Much of this site on an oomycete glutaredoxin domain-containing protein posed a problem of mixed chemistry. A proline, a tyrosine and a histidine offered rings for a binder to cover, while nearby lysines and other polar side chains would need partners if they were taken out of water. All the complexes here were modeled, and every binding outcome is a prediction from those models, with nothing measured.

The target sequence: MVSAKESVEAQVAAAPVGVYSKTYCPHSTATKMLLTQLGVRYKVVELDQIPDGSEQQHALEQLTEQKTVPNVFVWGKSIGGNADVQDLHKDGKLEPLLKQHGGL

The starting minibinder: GSSSDEEYAKAIERLRRMYEENNIPATEDYLKKVAAVILLAEKEDVSEEIRELAREFMEQMEEDDIEEIKEEYEEFLAKEEEEEG

Predicted structure:
Amino acid sequence: MVSAKESVEAQVAAAPVGVYSKTYCPHSTATKMLLTQLGVRYKVVELDQIPDGSEQQHALEQLTEQKTVPNVFVWGKSIGGNADVQDLHKDGKLEPLLKQHGGL
Amino acid sequence: GSSSDEEYAKAIERLRRMYEENNIPATEDYLKKVAAVILLAEKEDVSEEIRELAREFMEQMEEDDIEEIKEEYEEFLAKEEEEEG
Repeated sequence: MVSAKESVEAQVAAAPVGVYSKTYCPHSTATKMLLTQLGVRYKVVELDQIPDGSEQQHALEQLTEQKTVPNVFVWGKSIGGNADVQDLHKDGKLEPLLKQHGGL
Repeated sequence: GSSSDEEYAKAIERLRRMYEENNIPATEDYLKKVAAVILLAEKEDVSEEIRELAREFMEQMEEDDIEEIKEEYEEFLAKEEEEEG
């Protein structure tokens, strides 16, 4: 049986851009809307839709010190939640970061 | 309606303002569910309809998610009180 931590590690390593999300969470929705608007190819894990979502959320806290969603990964590194991503975008830093790491 | 129904409607309106001010695309359905959770935590005399809605929504959530929503709401209320007063 693969642990939730191992699942998270594999998921963040497998895609240039990943978003941990919950389908009901409006902050997660705001992040996904922005990335889609920018044309980013990203993978989503909807933690409320998978059997071990609670365990993966705990693993995310251990790995990133952030338990809440959204939690956005670029090149295997968490860049934070919706506020962090929106701030990077407002500062003109998000698109260059994504282009550098293959998400755009 | 009842006193708890009035407080429920007020909580929904406050949450709508909170999310609008922060450009967060909360649906009316989400606002109703979050307001129910908040009201259940604050009052013992909520209607059975509100209680059931809150209970169902909390089953989808982690305890930390519930605490985050409450903290976010409480911070917003404190901010409103400063502006009014």

At the start, the binder's Tyr19, Ile24, Pro25, Ala26, Tyr30 and Phe57 gathered around the target's Tyr24, Pro26 and His27. Acidic residues in and just before its fourth helix faced more polar ground. Each trial mutated the best design so far, which we call the parent sequence.

## Trial 1: Ala26

Swapping in Ala26→Ile left the predicted binding about equally good, so the parent sequence stayed. Both side chains touched the target's Pro26 from a binder loop. Nearby contacts were traded, with the binder's Tyr19 moving from the target's His27 to Pro26, and the extra bulk apparently bought nothing overall.

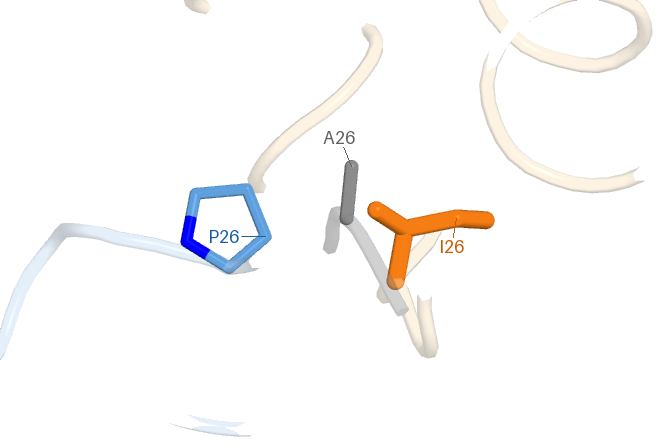
Ala26→Ile beside the target's Pro26, with the old side chain gray, the new one orange and target residues blue. Only one of the repeated predictions is pictured each time, with dashes for its possible hydrogen bonds; only those that persist from model to model count as bonds in the text.

## Trial 2: Glu62 and Ile69

The predicted outcome of Glu62→Thr with Ile69→Leu was a gain in binding, and both were carried forward. Loop residue Glu62 had hydrogen-bonded to the target's Ser54, whereas threonine only grazed the target's Lys22, Ser54 and Gln57. Position 69, in the fourth helix, made no lasting contact with the target. The contacts did not explain the gain, and neither mutation could claim it alone.

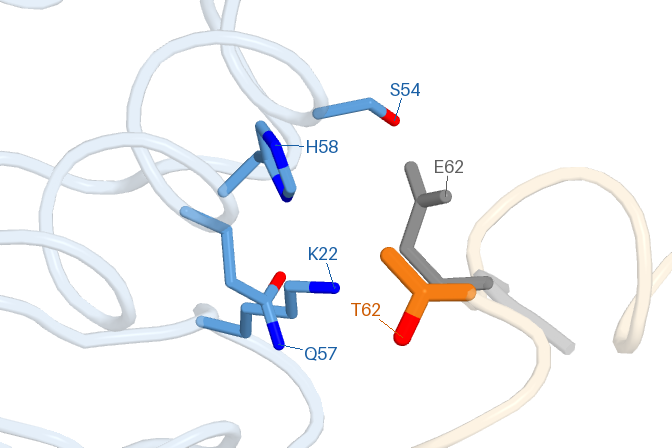
Glu62→Thr with the target's Lys22, Ser54, Gln57 and His58.

## Trial 3: Asp65

For Asp65→Gly, the computed effect was strongly unfavorable. From the fourth helix, the aspartate had formed a salt bridge with the target's Lys22 and a hydrogen bond with its Gln57. Glycine could supply neither and may also have loosened the helix. The binder could no longer be placed reliably.

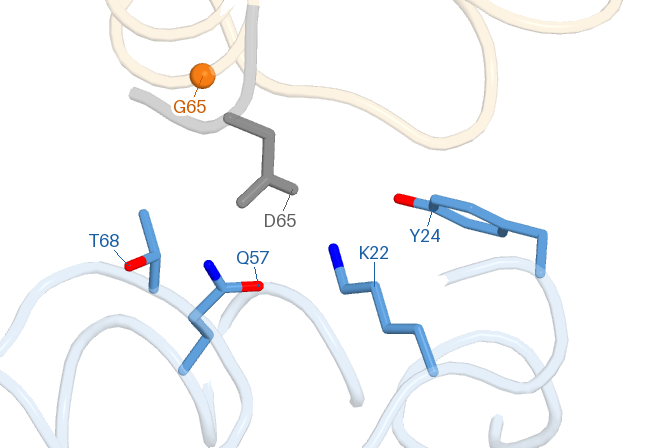
Asp65→Gly laid onto the parent's pose, with the target's Lys22, Tyr24, Gln57 and Thr68.

## Trial 4: Tyr19, Tyr30 and Glu72

Introducing Tyr19→Asn, Tyr30→Phe and Glu72→Asp made for a much weaker predicted binder. Tyr19, in the first helix, had rested against the target's His27, and Tyr30, in the second, against its Tyr24 and Pro26. Glu72, in the fourth, had hydrogen-bonded to that same histidine. A lost ring, a missing hydroxyl or a shorter acid could each explain why no dependable pose emerged.

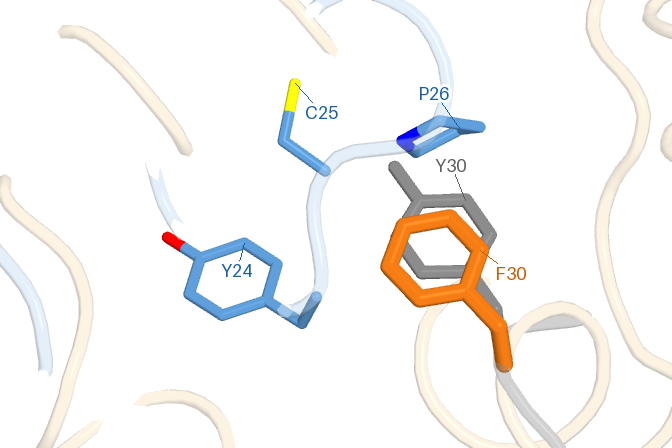
Tyr30→Phe laid onto the parent's pose, with the target's Tyr24, Cys25 and Pro26.

## Trial 5: Ile24

The outcome of Ile24→Leu was a gain in modeled binding, and this became the parent sequence. The loop residue still covered the target's Pro26 and His27, while the binder's Tyr19 gained contact with that proline and its Thr62 with the target's Gln57. Leucine branches farther from the backbone than isoleucine, which perhaps let it settle better against the rings.

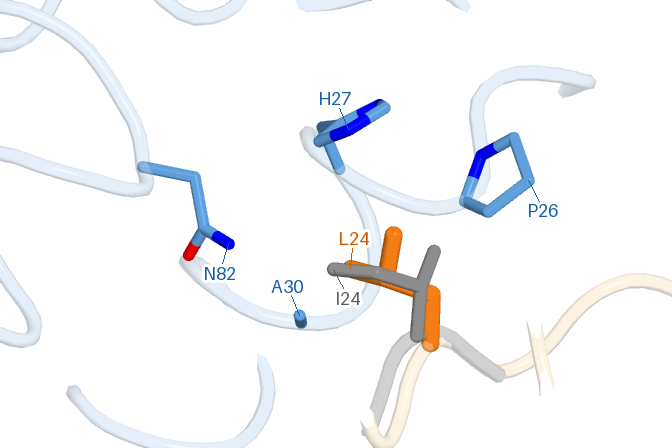
Ile24→Leu with the target's Pro26, His27, Ala30 and Asn82.

## Trial 6: Tyr19, Leu24 and Phe57

Together, Tyr19→Trp, Leu24→Met and Phe57→Ile had a very unfavorable predicted effect. The first two positions had covered the target's Pro26, and Phe57, in the third helix, its Tyr24. All the replacements were hydrophobic, yet the pose became uncertain, suggesting that shape mattered as well as greasiness.

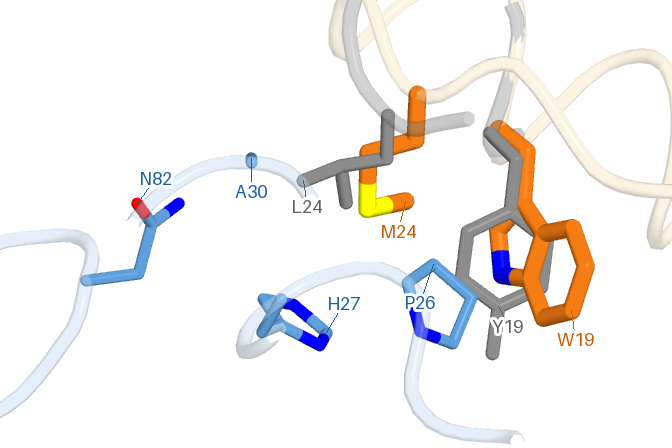
Leu24→Met and Tyr19→Trp laid onto the parent's pose, with the target's Pro26, His27, Ala30 and Asn82.

## Trial 7: Phe57, Asp64 and Glu72

Swapping in Phe57→Asn, Asp64→Arg and Glu72→Trp left a far weaker binder in the model, with no reliable placement. Asp64, in the fourth helix, had sat near the target's like-charged Glu61, so arginine might have relieved a repulsion, but it also faced the target's Lys67. Any benefit was probably swamped by removing the partners of the target's Tyr24 and His27.

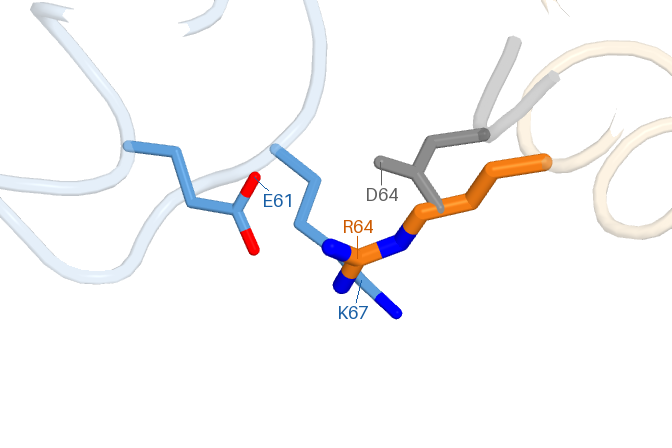
Asp64→Arg laid onto the parent's pose, with the target's Glu61 and Lys67.

## Trial 8: Ala41 and Ala78

The outcome of Ala41→Leu with Ala78→Arg was no real change in predicted binding, and neither was kept. These positions, in the second and fourth helices, did not engage the target before or after, which probably explained the tolerance.

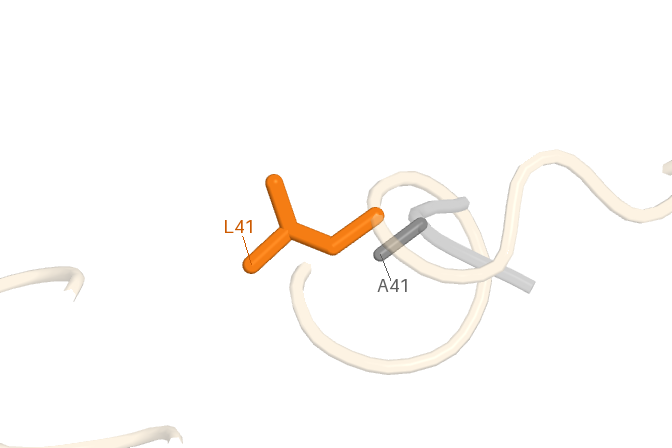
Ala41→Leu, with no target residue near enough to draw.

## Trial 9: Tyr19 and Gln60

For Tyr19→Phe with Gln60→Asp, the computed effect was sharply unfavorable. Phenylalanine still touched the target's Pro26. Position 60, in the third helix, kept its backbone hydrogen bond to the target's Lys22 and added one to the target's Tyr24, which it now also leaned against. The contacts left the loss unexplained, though the missing hydroxyl or a partly buried charge might have been costly.

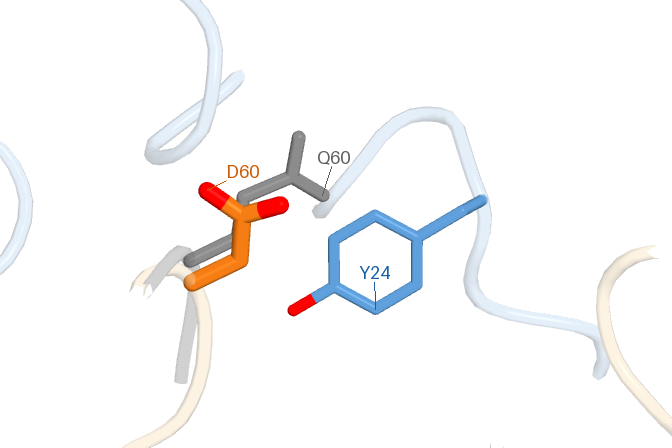
Gln60→Asp beside the target's Tyr24.

## Trial 10: Met61

Substituting Met61→Leu gave a weaker predicted binder. The loop methionine had only brushed the target's Lys22 and Tyr24. Leucine pressed against that tyrosine, but the binder's Thr62 lost the target's Gln57, so the branched side chain may have nudged the loop out of place.

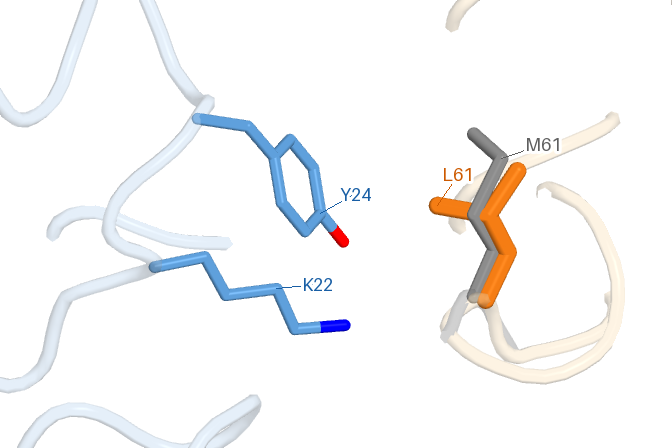
Met61→Leu with the target's Lys22 and Tyr24.

## Trial 11: Pro25, Ala26 and Glu72

The predicted outcome of Pro25→Lys, Ala26→Ser and Glu72→Arg was a large loss of binding, and the pose was unresolved. The binder's Pro25 had lain across the target's Pro26, Thr29, Ala30 and Met33, with binder Ala26 alongside. Making this loop polar and more flexible likely hurt, as might replacing the acid that met the target's His27.

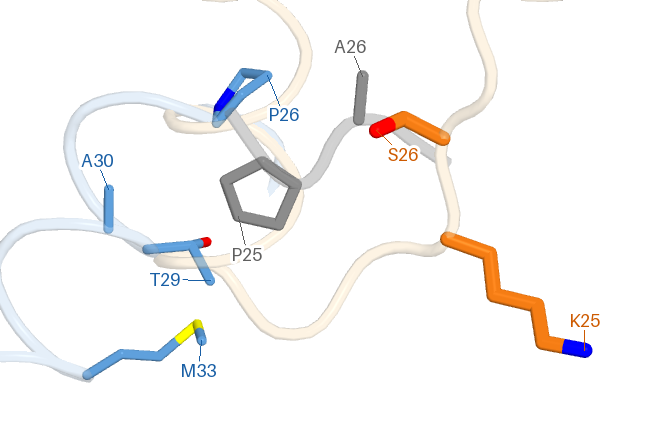
Pro25→Lys and Ala26→Ser laid onto the parent's pose, with the target's Pro26, Thr29, Ala30 and Met33.

## Trial 12: Leu24 and Thr62

Leu24→Asp with Thr62→Arg was modeled as highly unfavorable, and no trustworthy complex formed. Aspartate put a charge where leucine had covered the target's Pro26 and His27. Arginine, replacing a small contact with the target's Gln57, brought bulk and positive charge near its lysines. Either could have been responsible.

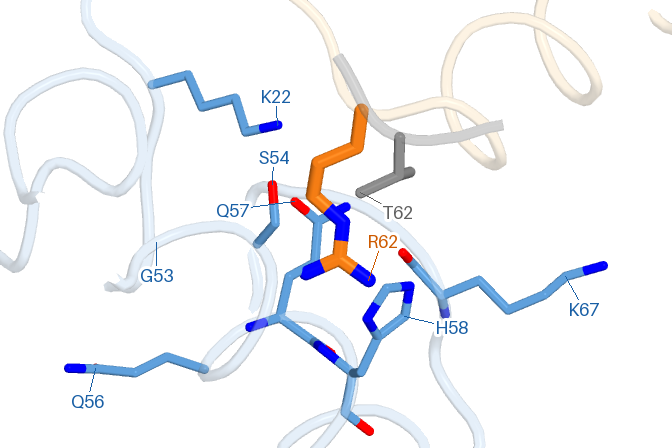
Thr62→Arg laid onto the parent's pose, with target residues including Lys22, Ser54, Gln57 and Lys67.

## Trial 13: Ala26 and Phe57

Swapping in Ala26→Leu and Phe57→Lys left a much weaker predicted binder, without a settled pose. Position 26 had already tolerated isoleucine beside the target's Pro26, so suspicion fell more on the lysine, which removed the aromatic partner of the target's Tyr24. Leucine was not tested alone, however.

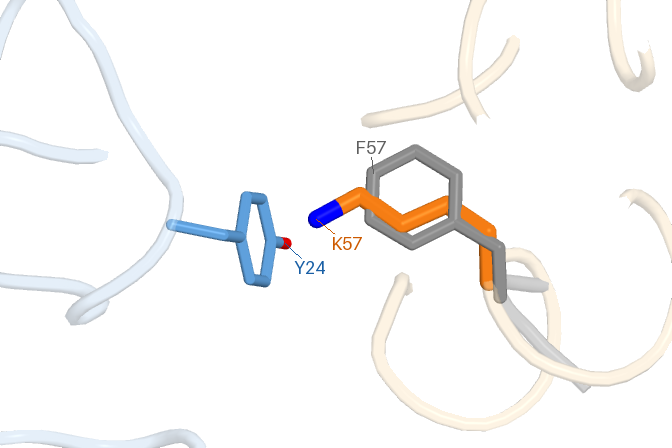
Phe57→Lys laid onto the parent's pose, beside the target's Tyr24.

## Trial 14: Asp65

The outcome of Asp65→Pro was a large loss of computed binding. The pose shifted, and proline touched the target's Tyr24 instead of bonding to its Lys22 and Gln57. The binder's Gln60 and Thr62 lost their hold on those residues too. Like glycine, proline lacks a carboxylate and can disturb a helix, so both explanations remained open.

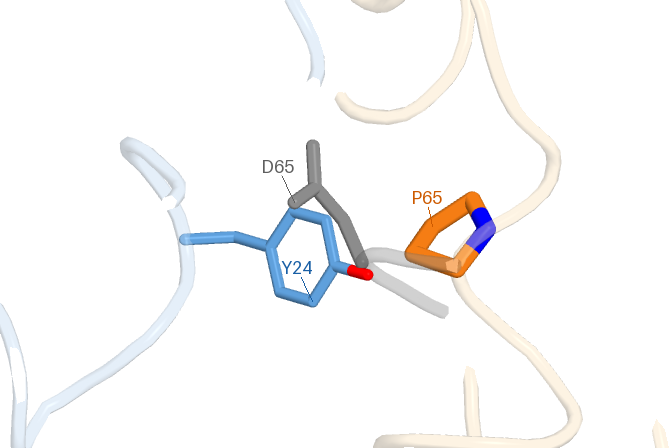
Asp65→Pro beside the target's Tyr24, with the old binder laid onto the new pose.

## Trial 15: Val34, Leu40 and Glu81

For Val34→Ala, Leu40→Tyr and Glu81→Ala, the predicted effect was favorable, and all three entered the parent sequence. The first two lay in the second helix and the other in the fourth, none in sustained contact with the target. Any benefit was presumably indirect, perhaps through the binder's own fold.

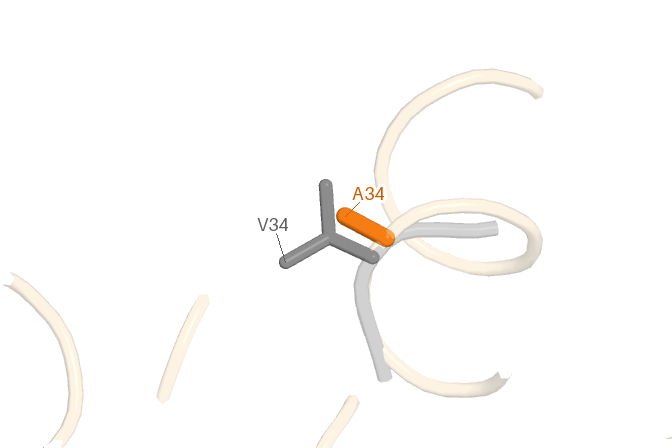
Val34→Ala, with no target residue close enough to show.

## Trial 16: Tyr19, Phe57 and Glu68

Bringing in Tyr19→Thr, Phe57→Val and Glu68→Met produced a far weaker modeled binder. The shortened residues 19 and 57 no longer reached the target's Pro26 and Tyr24. In the fourth helix, methionine still touched the target's Thr68 but lost glutamate's hydrogen bond to it. Both nonpolar and polar losses probably contributed.

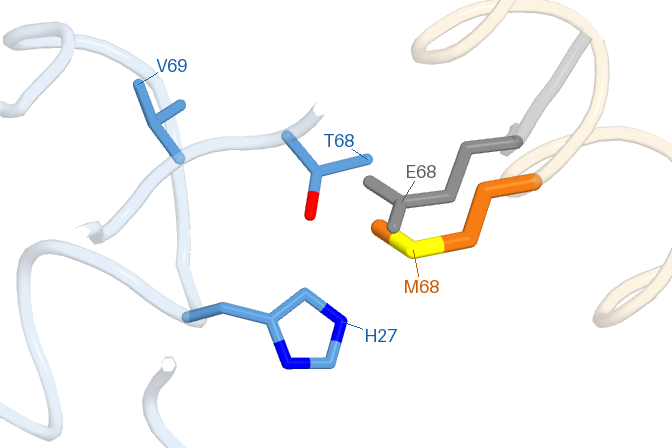
Glu68→Met with the target's His27, Thr68 and Val69.

## Trial 17: Leu24 and Gln60

The predicted outcome of Leu24→Gly with Gln60→Pro was a steep loss of binding, with no credible pose. Glycine offered no side chain to cover the target's Pro26 and His27, and proline may have distorted the backbone that bonded to the target's Lys22.

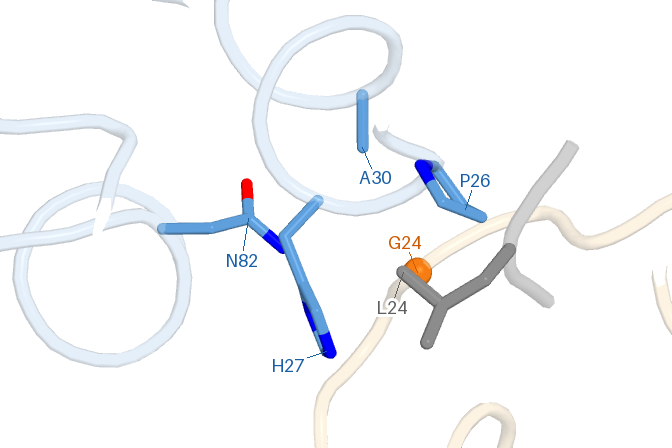
Leu24→Gly laid onto the parent's pose, with the target's Pro26, His27, Ala30 and Asn82.

## Trial 18: Tyr19 and Gln60

For Tyr19→Val with Gln60→Gly, the computed effect was strongly unfavorable. Glycine preserved the backbone bond to the target's Lys22, but valine fell short of its Pro26, and the binder's Thr62 lost the target's Gln57. The missing ring or a looser third helix could have accounted for this.

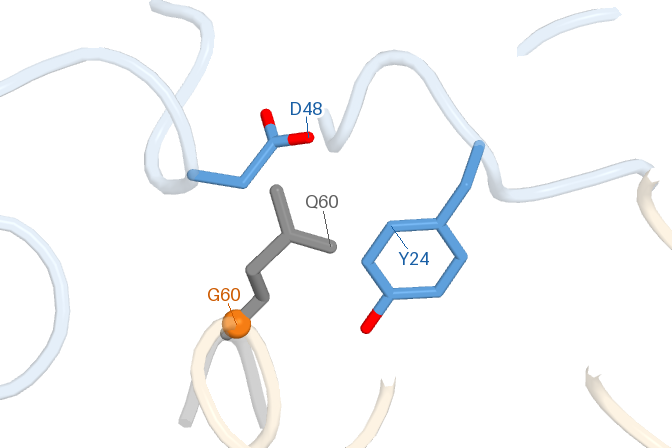
Gln60→Gly with the target's Tyr24 and Asp48.

## What the target wanted

The best design came from trial 15 and carried Ile24→Leu, Val34→Ala, Leu40→Tyr, Glu62→Thr, Ile69→Leu and Glu81→Ala. It was predicted to bind far better than the starting design, through a confidently modeled interface.

Its sequence: GSSSDEEYAKAIERLRRMYEENNLPATEDYLKKAAAVILYAEKEDVSEEIRELAREFMEQMTEDDIEELKEEYEEFLAKEAEEEG

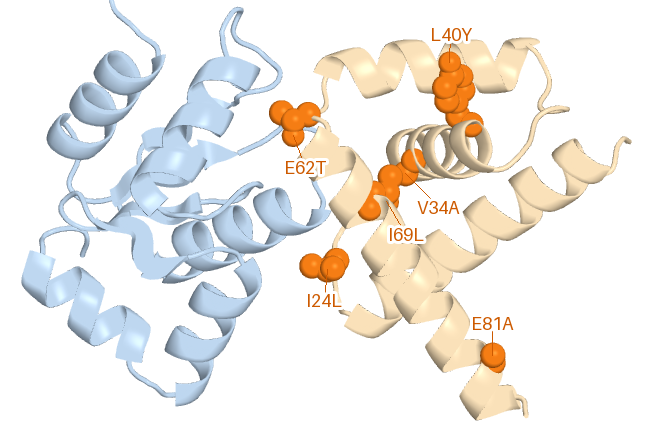
The final complex, with the target pale blue, the binder pale orange and side chains changed from the start as orange spheres.

The predictions favored a closely fitted, largely nonpolar cover for the target's rings: the binder's Tyr19, Leu24 and Ala26 on Pro26, with the leucine also reaching His27, and its Tyr30 and Phe57 on Tyr24. The binder's Pro25 extended that cover over the target's Thr29, Ala30 and Met33.

Around this they favored polar partners, pairing binder Asp65 with target Lys22 and Gln57, binder Glu68 with target Thr68, and binder Glu72 with target His27. The binder's Gln60 backbone also held the target's Lys22, followed by a flexible Met61 and a small Thr62.

They disfavored glycine or proline at binder position 65 and leucine at 61. Shrinking or charging the nonpolar cover also fared badly, as did every replacement of the binder's Tyr19, Phe57 or Glu72, although those mutations always came in combination with others.